# Side-chain recognition between a minibinder and a metallopeptidase family protein

The target was a metallopeptidase family protein from Actinomycetes.

Target sequence: MIEVSDERFEELVELAFDQVPQQFLDHMRNVVLLIEDFNPDSPYILGLYHGVALTERTFNHGGLPDSITIYKGALQNYCNSEEQLVEQVRVTVLHEIGHYFGLGEEDLHRLGYA

Starting minibinder sequence: EEYAEREVEDPEGRAHLRFVRRPNKLSVRVEGGGVSAERLLEAILEVMGDLADREEALEMLRSALERMRRDDATATIVFRRRSDGWRPARIRLR

Predicted structure:
């Protein structure tokens, strides 16, 4: 378990996004990035891609078509150092971006993002 | 990186804006609420300058304000620099 401030965690997430090739970011219009402590259905989920407005697992308003949620609490519990947290945030963000572009779990595992 | 702050007021409320500007990326953290998307955009344009598409930006700002209100959250709106001006890229909620 490692704890960081909300501000530091947001910085780690932005660093992960900075590593995404610009051409992919250019295709991610209207994607909302959410930072929450835990998924309401499981404290172990690290990230989640909401690919359609009909996703039943979100209690947020469904007015946004796509979103990516990164779970700060789950990530802090999963990691034991800030160095590990930096890497795991990066992996988690890139994993969810992969889902946005239609990559399956096998593809993400093969690329090292699972 | 360049930093700026602005206070935004209208009859409905008050918001505080914190800007972090890089050559191709502008982040705007919005705290508070009750102000219109149009009033926010006026303040953002004072820092940002040109904008590729006004209605695109307003749509994203309205979405961010609605989500801030419903989720009791702080929002950061990220803009990216393009050849035709700044464009909204994503909303981050806390």
């Amino acid at each position: 378990m490692i704890e960081v401030s909300d501000e530091r965690f947001e910085e780690l997430v932005e660093l992960a996004f900075d590593q995404v090739p610009q051409q992919f970011l250019d295709h991610m219009r209207n994607v909302v990035l959410l930072i929450e402590d835990f998924n309401p259905d499981s404290p172990y989920i690290l990230g989640l891609y909401h690919g359609v407005a009909l996703t039943e697992r979100t209690f947020n308003h469904g007015g946004l078509p796509d979103s990516i949620t990164i779970y700060k609490g789950a990530l802090q519990n999963y990691c034991n150092s800030e160095e590990q947290l930096v890497e795991q945030v990066r992996v988690t963000v890139l994993h969810e971006i992969g889902h946005y572009f239609g990559l399956g779990e096998e593809d993400l595992h093969r690329l090292g993002y699972a | 990186e360049e930093y700026a702050e602005r206070e935004v007021e209208d009859p409905e409320g008050r918001a505080h804006l914190r800007f972090v500007r890089r050559p191709n990326k502008l982040s705007v953290r919005v705290e508070g609420g009750g102000v219109s998307a149009e009033r926010l955009l006026e303040a953002i344009l004072e820092v940002m300058g040109d904008l590729a598409d006004r209605e695109e930006a307003l749509e994203m700002l309205r979405s961010a304000l609605e989500r801030m209100r419903r989720d009791d959250a702080t929002a950061t709106i990220v803009f990216r620099r393009r050849s035709d001006g700044w464009r909204p890229a994503r909303i981050r909620l806390r």

All structures, and the effect of every substitution, were predicted by computation rather than measured.

## 1. Positions 22 and 56

Within the binder, changing R to K at position 22 and E to I at position 56 decreased predicted affinity. Binder R22 and E56 had formed salt bridges with target D18 and R29, respectively. The variant could not be placed reliably, but isoleucine's lack of charge offered one plausible explanation. The starting design remained the baseline.

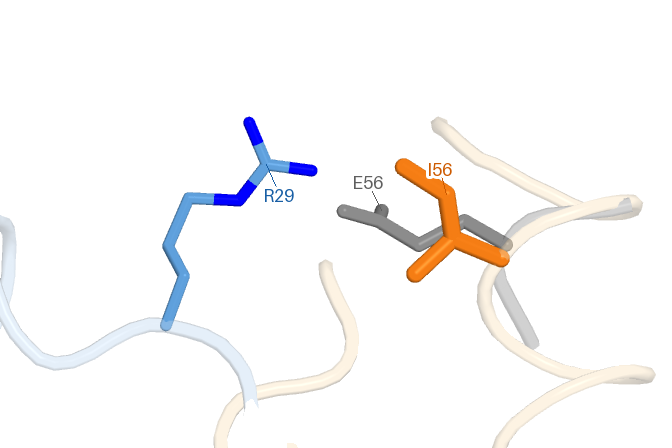
E to I at position 56 near target R29, overlaid on the baseline pose, with the old side chain gray, the new one orange and target residues blue. Dashes in these pictures mark polar contacts in a single prediction; the description keeps to bonds found in a majority of the models.

## 2. Positions 78, 87 and 92

With V to H at position 78, R to E at position 87 and R to Y at position 92, the predicted hold was firmer than the baseline's. On the binder's fifth strand, Y92 replaced a salt bridge to target E14 with a hydrogen bond, kept the packing against target E14, L33 and I35, and extended it to E10 and V13. Binder H78 leaned more fully on target E14, while position 87 traded a like-charge neighbor, target R29, for another, D26.

The ring's broader coverage may have helped, although no substitution was isolated. All three were carried forward.

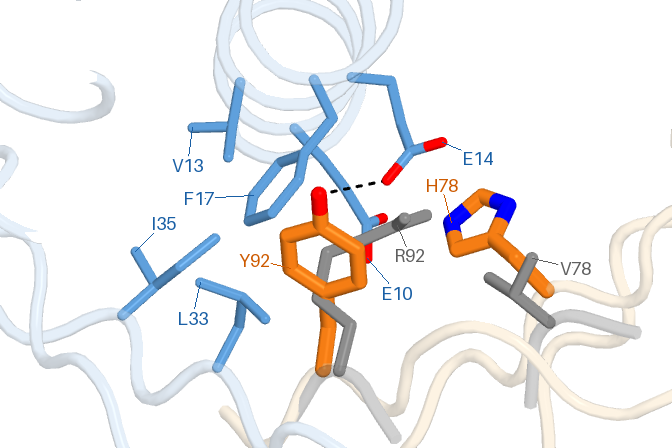
R to Y at position 92 and V to H at position 78, beside target E10, V13, E14, L33 and I35.

## 3. Positions 29, 90 and 92

For the variant with R to N at position 29, R to E at position 90 and Y to K at position 92, predicted affinity declined sharply. No dependable complex emerged. Binder R29 and R90 had paired with target E10 and E14, so the loss probably reflected some mix of broken ion pairs, repulsion between acids and the missing ring.

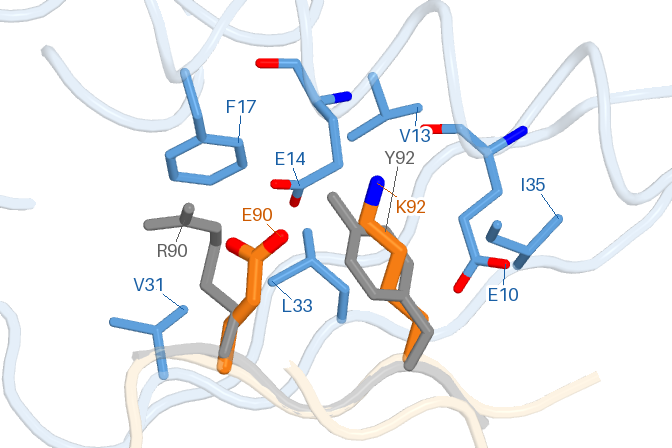
Y to K at position 92 and R to E at position 90, overlaid on the baseline pose near target E10, E14, F17 and L33.

## 4. Positions 78, 80 and 90

Changing H to V at position 78, R to H at position 80 and R to L at position 90 greatly decreased computed affinity. Binder H78 had rested on target E14, while R80 and R90 had formed salt bridges with target D26 and E14. The new arrangement was uncertain, but removing two positive charges from this acidic interface was a likely cost.

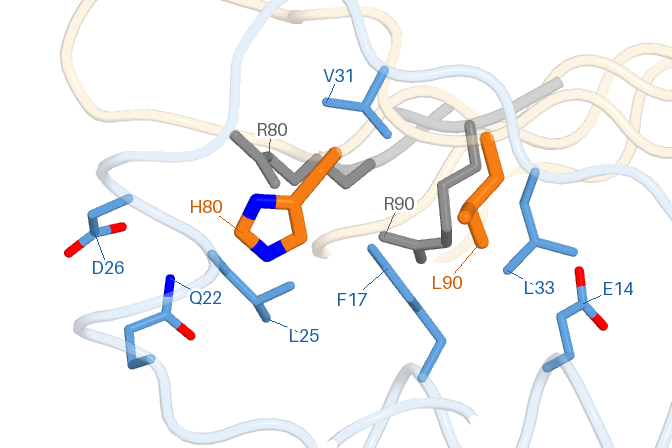
R to L at position 90 and R to H at position 80, with target E14, F17, Q22 and D26.

## 5. Position 94

Judged against the baseline, R to W at position 94 gave a firmer predicted hold. The binder's terminal arginine had touched target D6 and I35, forming a salt bridge with D6. Tryptophan kept both neighbors, reached target F9, E10 and K72, and hydrogen-bonded to E10. Its broad indole apparently outweighed the loss of that bridge and another between binder K25 and target E14. This variant became the baseline.

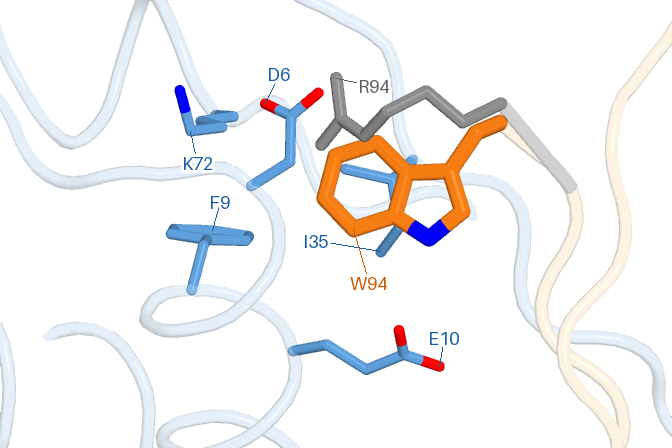
R to W at position 94 among target D6, F9, E10, I35 and K72.

## 6. Positions 67, 80 and 94

With R to Y at position 67, R to Q at position 80 and W to R at position 94, modelled affinity declined. On the binder's second helix, Y67 kept target V32 and added L64 and P65. However, binder Q80 let go of target Q22, and R94 gained a salt bridge to target E10 while surrendering most of the indole's packing. The losses seemed to exceed the gains.

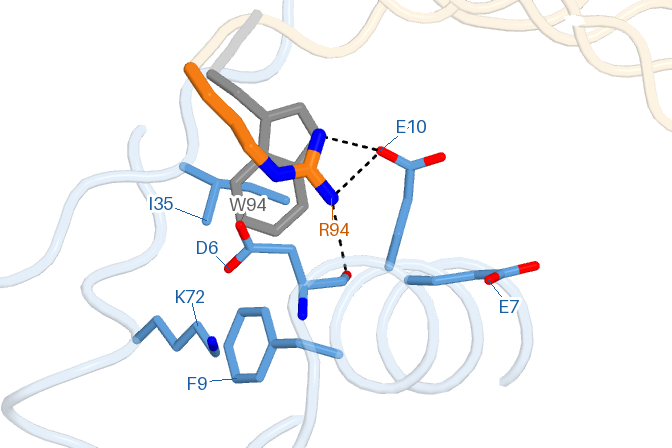
W to R at position 94 beside target D6, F9, E10 and I35.

## 7. Positions 67 and 91

Changing R to E at position 67 and I to A at position 91 decreased predicted affinity substantially. Both original side chains had rested on target V32. Binder E67 only grazed it, and A91 retained just the backbone hydrogen bond to target L33. The binder shifted and lost contacts with target E10, E14 and D18, suggesting that packing around V32 helped position the whole interface.

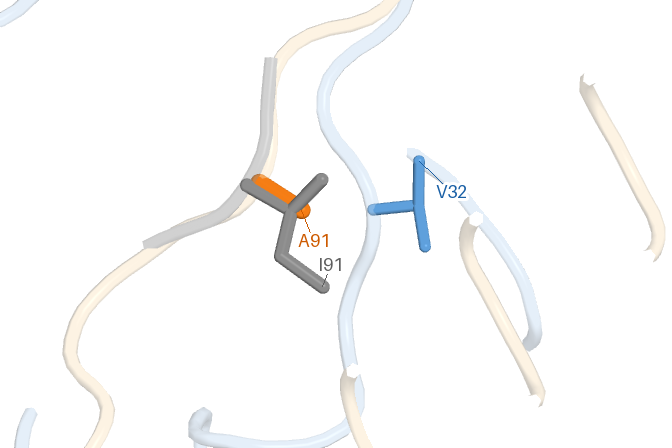
I to A at position 91 opposite target V32.

## 8. Positions 78, 90 and 91

The variant with H to N at position 78, R to F at position 90 and I to W at position 91 had a far looser predicted hold than the baseline. Its placement was unresolved. Phenylalanine could not reproduce binder R90's salt bridge to target E14, and tryptophan may have crowded target V32. Binder H78's contacts with target E10 and E14 were also at risk.

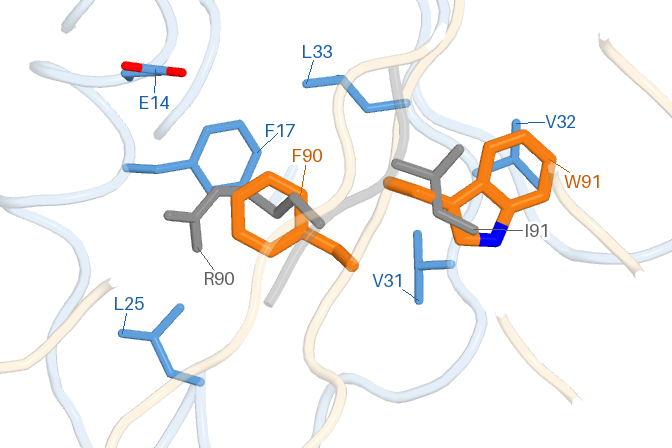
R to F at position 90 and I to W at position 91, near target E14, F17, V32 and L33.

## 9. Position 92

For Y to L at position 92, computed affinity declined steeply. Leucine still touched target E10 and L33, but lost V13, I35 and E14, including the hydrogen bond. Neighboring binder residues R90 and W94 also lost contacts. Hydrophobicity alone appeared insufficient at a site suited to tyrosine's reach and polar tip.

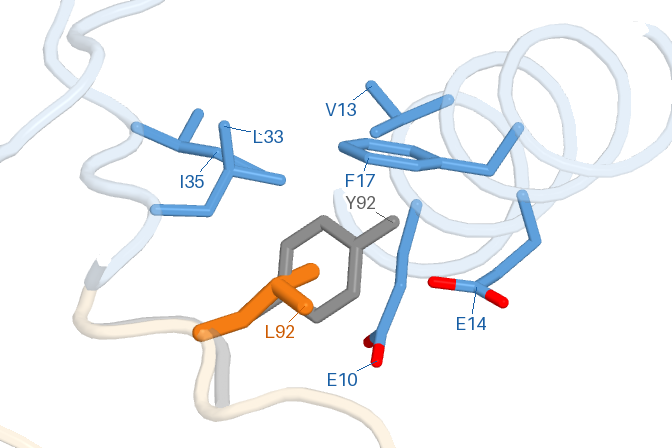
Y to L at position 92 amid target E10, V13, E14, L33 and I35.

## 10. Positions 22 and 90

Changing R to P at position 22 and R to G at position 90 greatly decreased expected affinity. Binder R22 had paired with target E11, and R90 with target E14 while lying against F17 and L33. No credible binding geometry resulted. Besides removing these side chains, proline and glycine may have destabilized their strands.

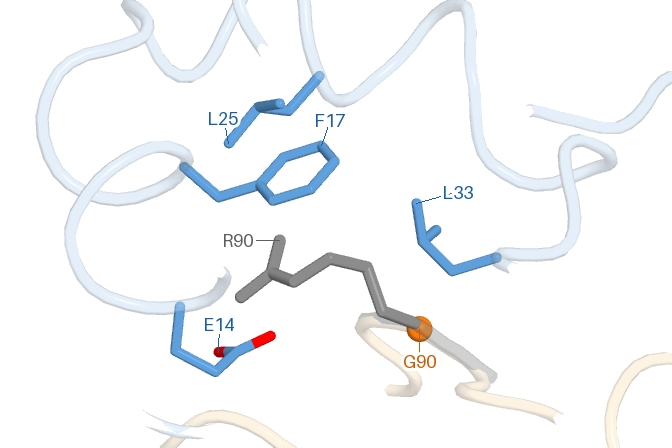
R to G at position 90, overlaid on the baseline pose beside target E14, F17 and L33.

## 11. Positions 80, 90 and 92

With R to F at position 80, R to L at position 90 and Y to L at position 92, the modelled hold was much looser. In a shifted complex, binder F80 met target L25, L90 met target F17, V31 and L33, and L92 touched only target L33. These nonpolar contacts apparently could not replace tyrosine's coverage and the polar bonds to target E14 and Q22.

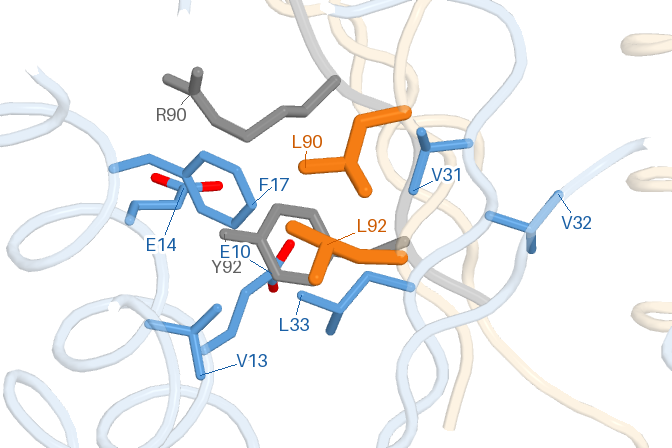
Y to L at position 92 and R to L at position 90, with target E14, F17, V31 and L33.

## 12. Positions 71 and 78

For the variant with D to L at position 71 and H to V at position 78, predicted affinity improved. Binder V78 gave up histidine's hydrogen bond to target E10 but stayed against E14, which gained a salt bridge from binder K25 and packing from R90. Position 71, on the binder's second helix, made no lasting target contact in either form, leaving its role unexplained.

Both substitutions entered the baseline. Valine's return suggested that histidine had not been essential to variant 2's gain.

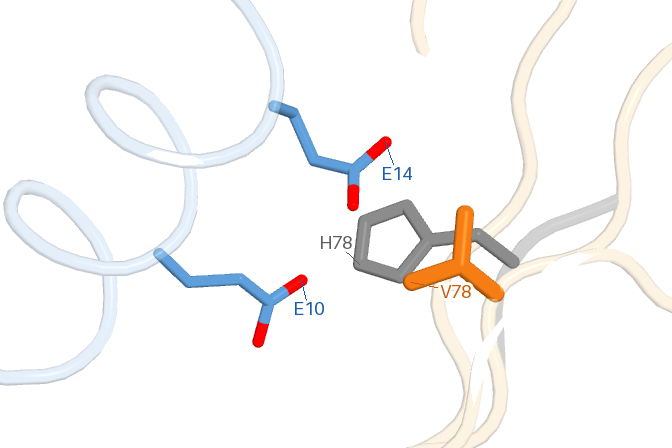
H to V at position 78 beside target E10 and E14.

## 13. Positions 76, 91 and 94

Changing T to R at position 76, I to N at position 91 and W to R at position 94 decreased computed affinity markedly. Binder R76 and R94 formed salt bridges with target E10 and D6, but N91 lost the packing on target V32, and the indole was gone. Extra ion pairs seemed a poor exchange for these nonpolar surfaces.

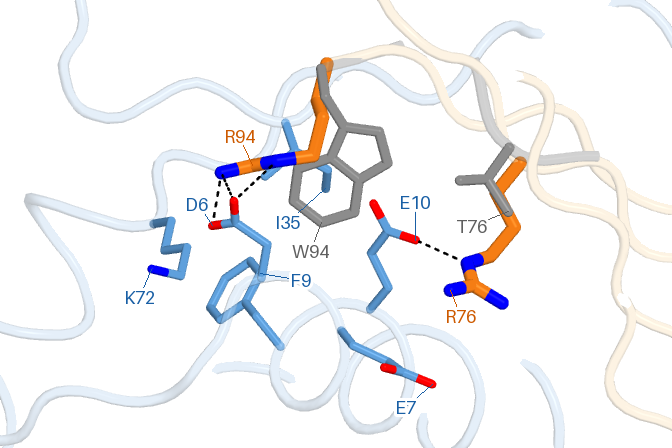
W to R at position 94 and T to R at position 76, near target D6, E10 and I35.

## 14. Position 93

Against the baseline, L to R at position 93 left the predicted hold far looser. Arginine preserved the backbone hydrogen bonds to target L33 and I35 and still touched L34, but lost V32. Strand pairing thus appeared to need the support of a nonpolar side chain over this hydrophobic patch.

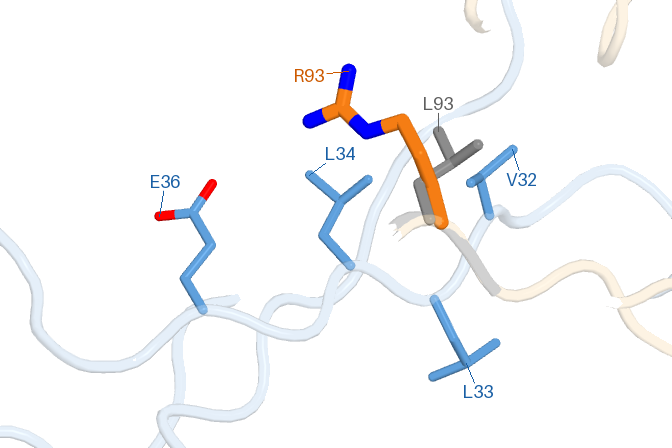
L to R at position 93 opposite target V32, L33, L34 and E36.

## 15. Positions 25, 27 and 92

With K to N at position 25, S to K at position 27 and Y to A at position 92, predicted affinity declined severely. On the binder's third strand, K25 had bridged target E14 and D18, and S27 had hydrogen-bonded to target E10. The new contacts could not be established, though variant 9 made the missing tyrosine a plausible contributor.

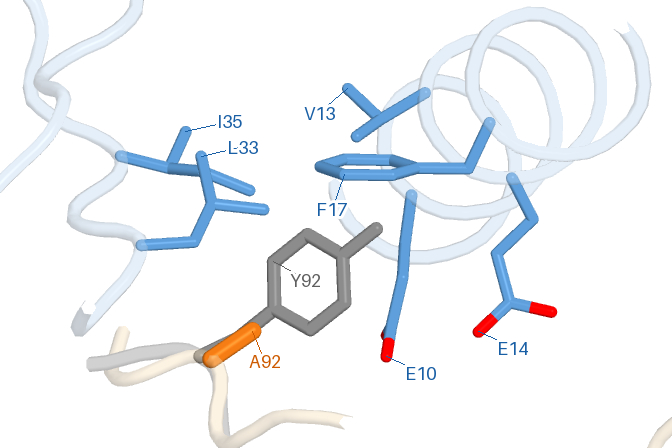
Y to A at position 92 among target E10, V13, E14, L33 and I35.

## 16. Positions 20, 56 and 67

Changing V to S at position 20, E to Q at position 56 and R to K at position 67 did not appreciably alter predicted affinity. Binder S20 lost a marginal contact with target E7, Q56 lost the bridge to target R29, and K67 kept target V32 but not P65. These contacts seemed dispensable here, so the broken R29 bridge alone was unlikely to explain variant 1. The baseline was retained.

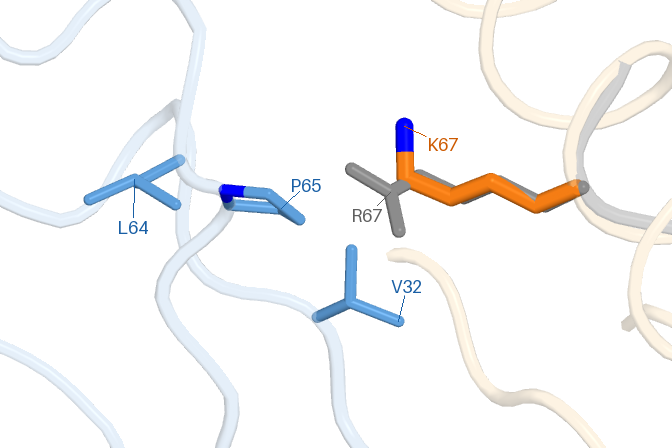
R to K at position 67 near target V32, L64 and P65.

## What the predictions favored

Variant 12 was the best design, with far stronger predicted binding than the start. It carried D to L at position 71, R to E at position 87, R to Y at position 92 and R to W at position 94.

Final sequence: EEYAEREVEDPEGRAHLRFVRRPNKLSVRVEGGGVSAERLLEAILEVMGDLADREEALEMLRSALERMRRLDATATIVFRRRSDGWEPARIYLW

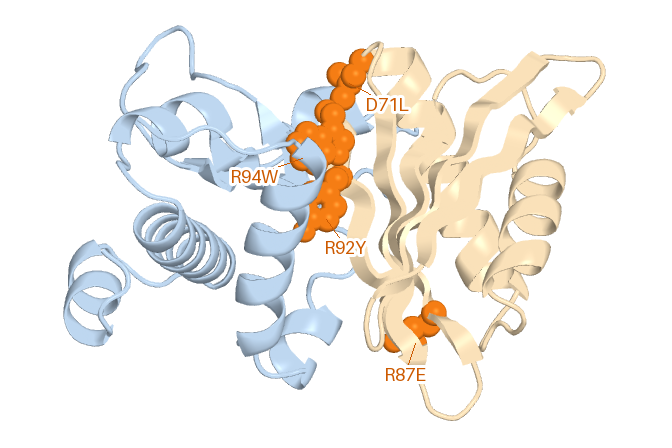
The final complex, with the target pale blue, the binder pale orange and side chains differing from the start as orange spheres.

The predictions favored an interface carried by binder positions 90 to 94, paired backbone to backbone with target L33 and I35. Arginine suited position 90, offering charge to target E14 and hydrocarbon to F17 and L33. Positions 91 and 93 favored branched aliphatic side chains over target V32 and L34. Tyrosine at 92 and tryptophan at 94 supplied aromatic surfaces spanning the target's acidic helix and nonpolar strand. Around this core, the best design kept binder K25 near target E14 and D18, and binder R80 near target Q22 and D26, although neither was varied alone.

The predictions most directly disfavored leucine at 92 and arginine at 93 or 94. Combined substitutions also argued against removing the positive charge at 90, or making 91 tiny, polar or bulky. Despite the target's acidity, added salt bridges were not predicted to compensate for lost core packing.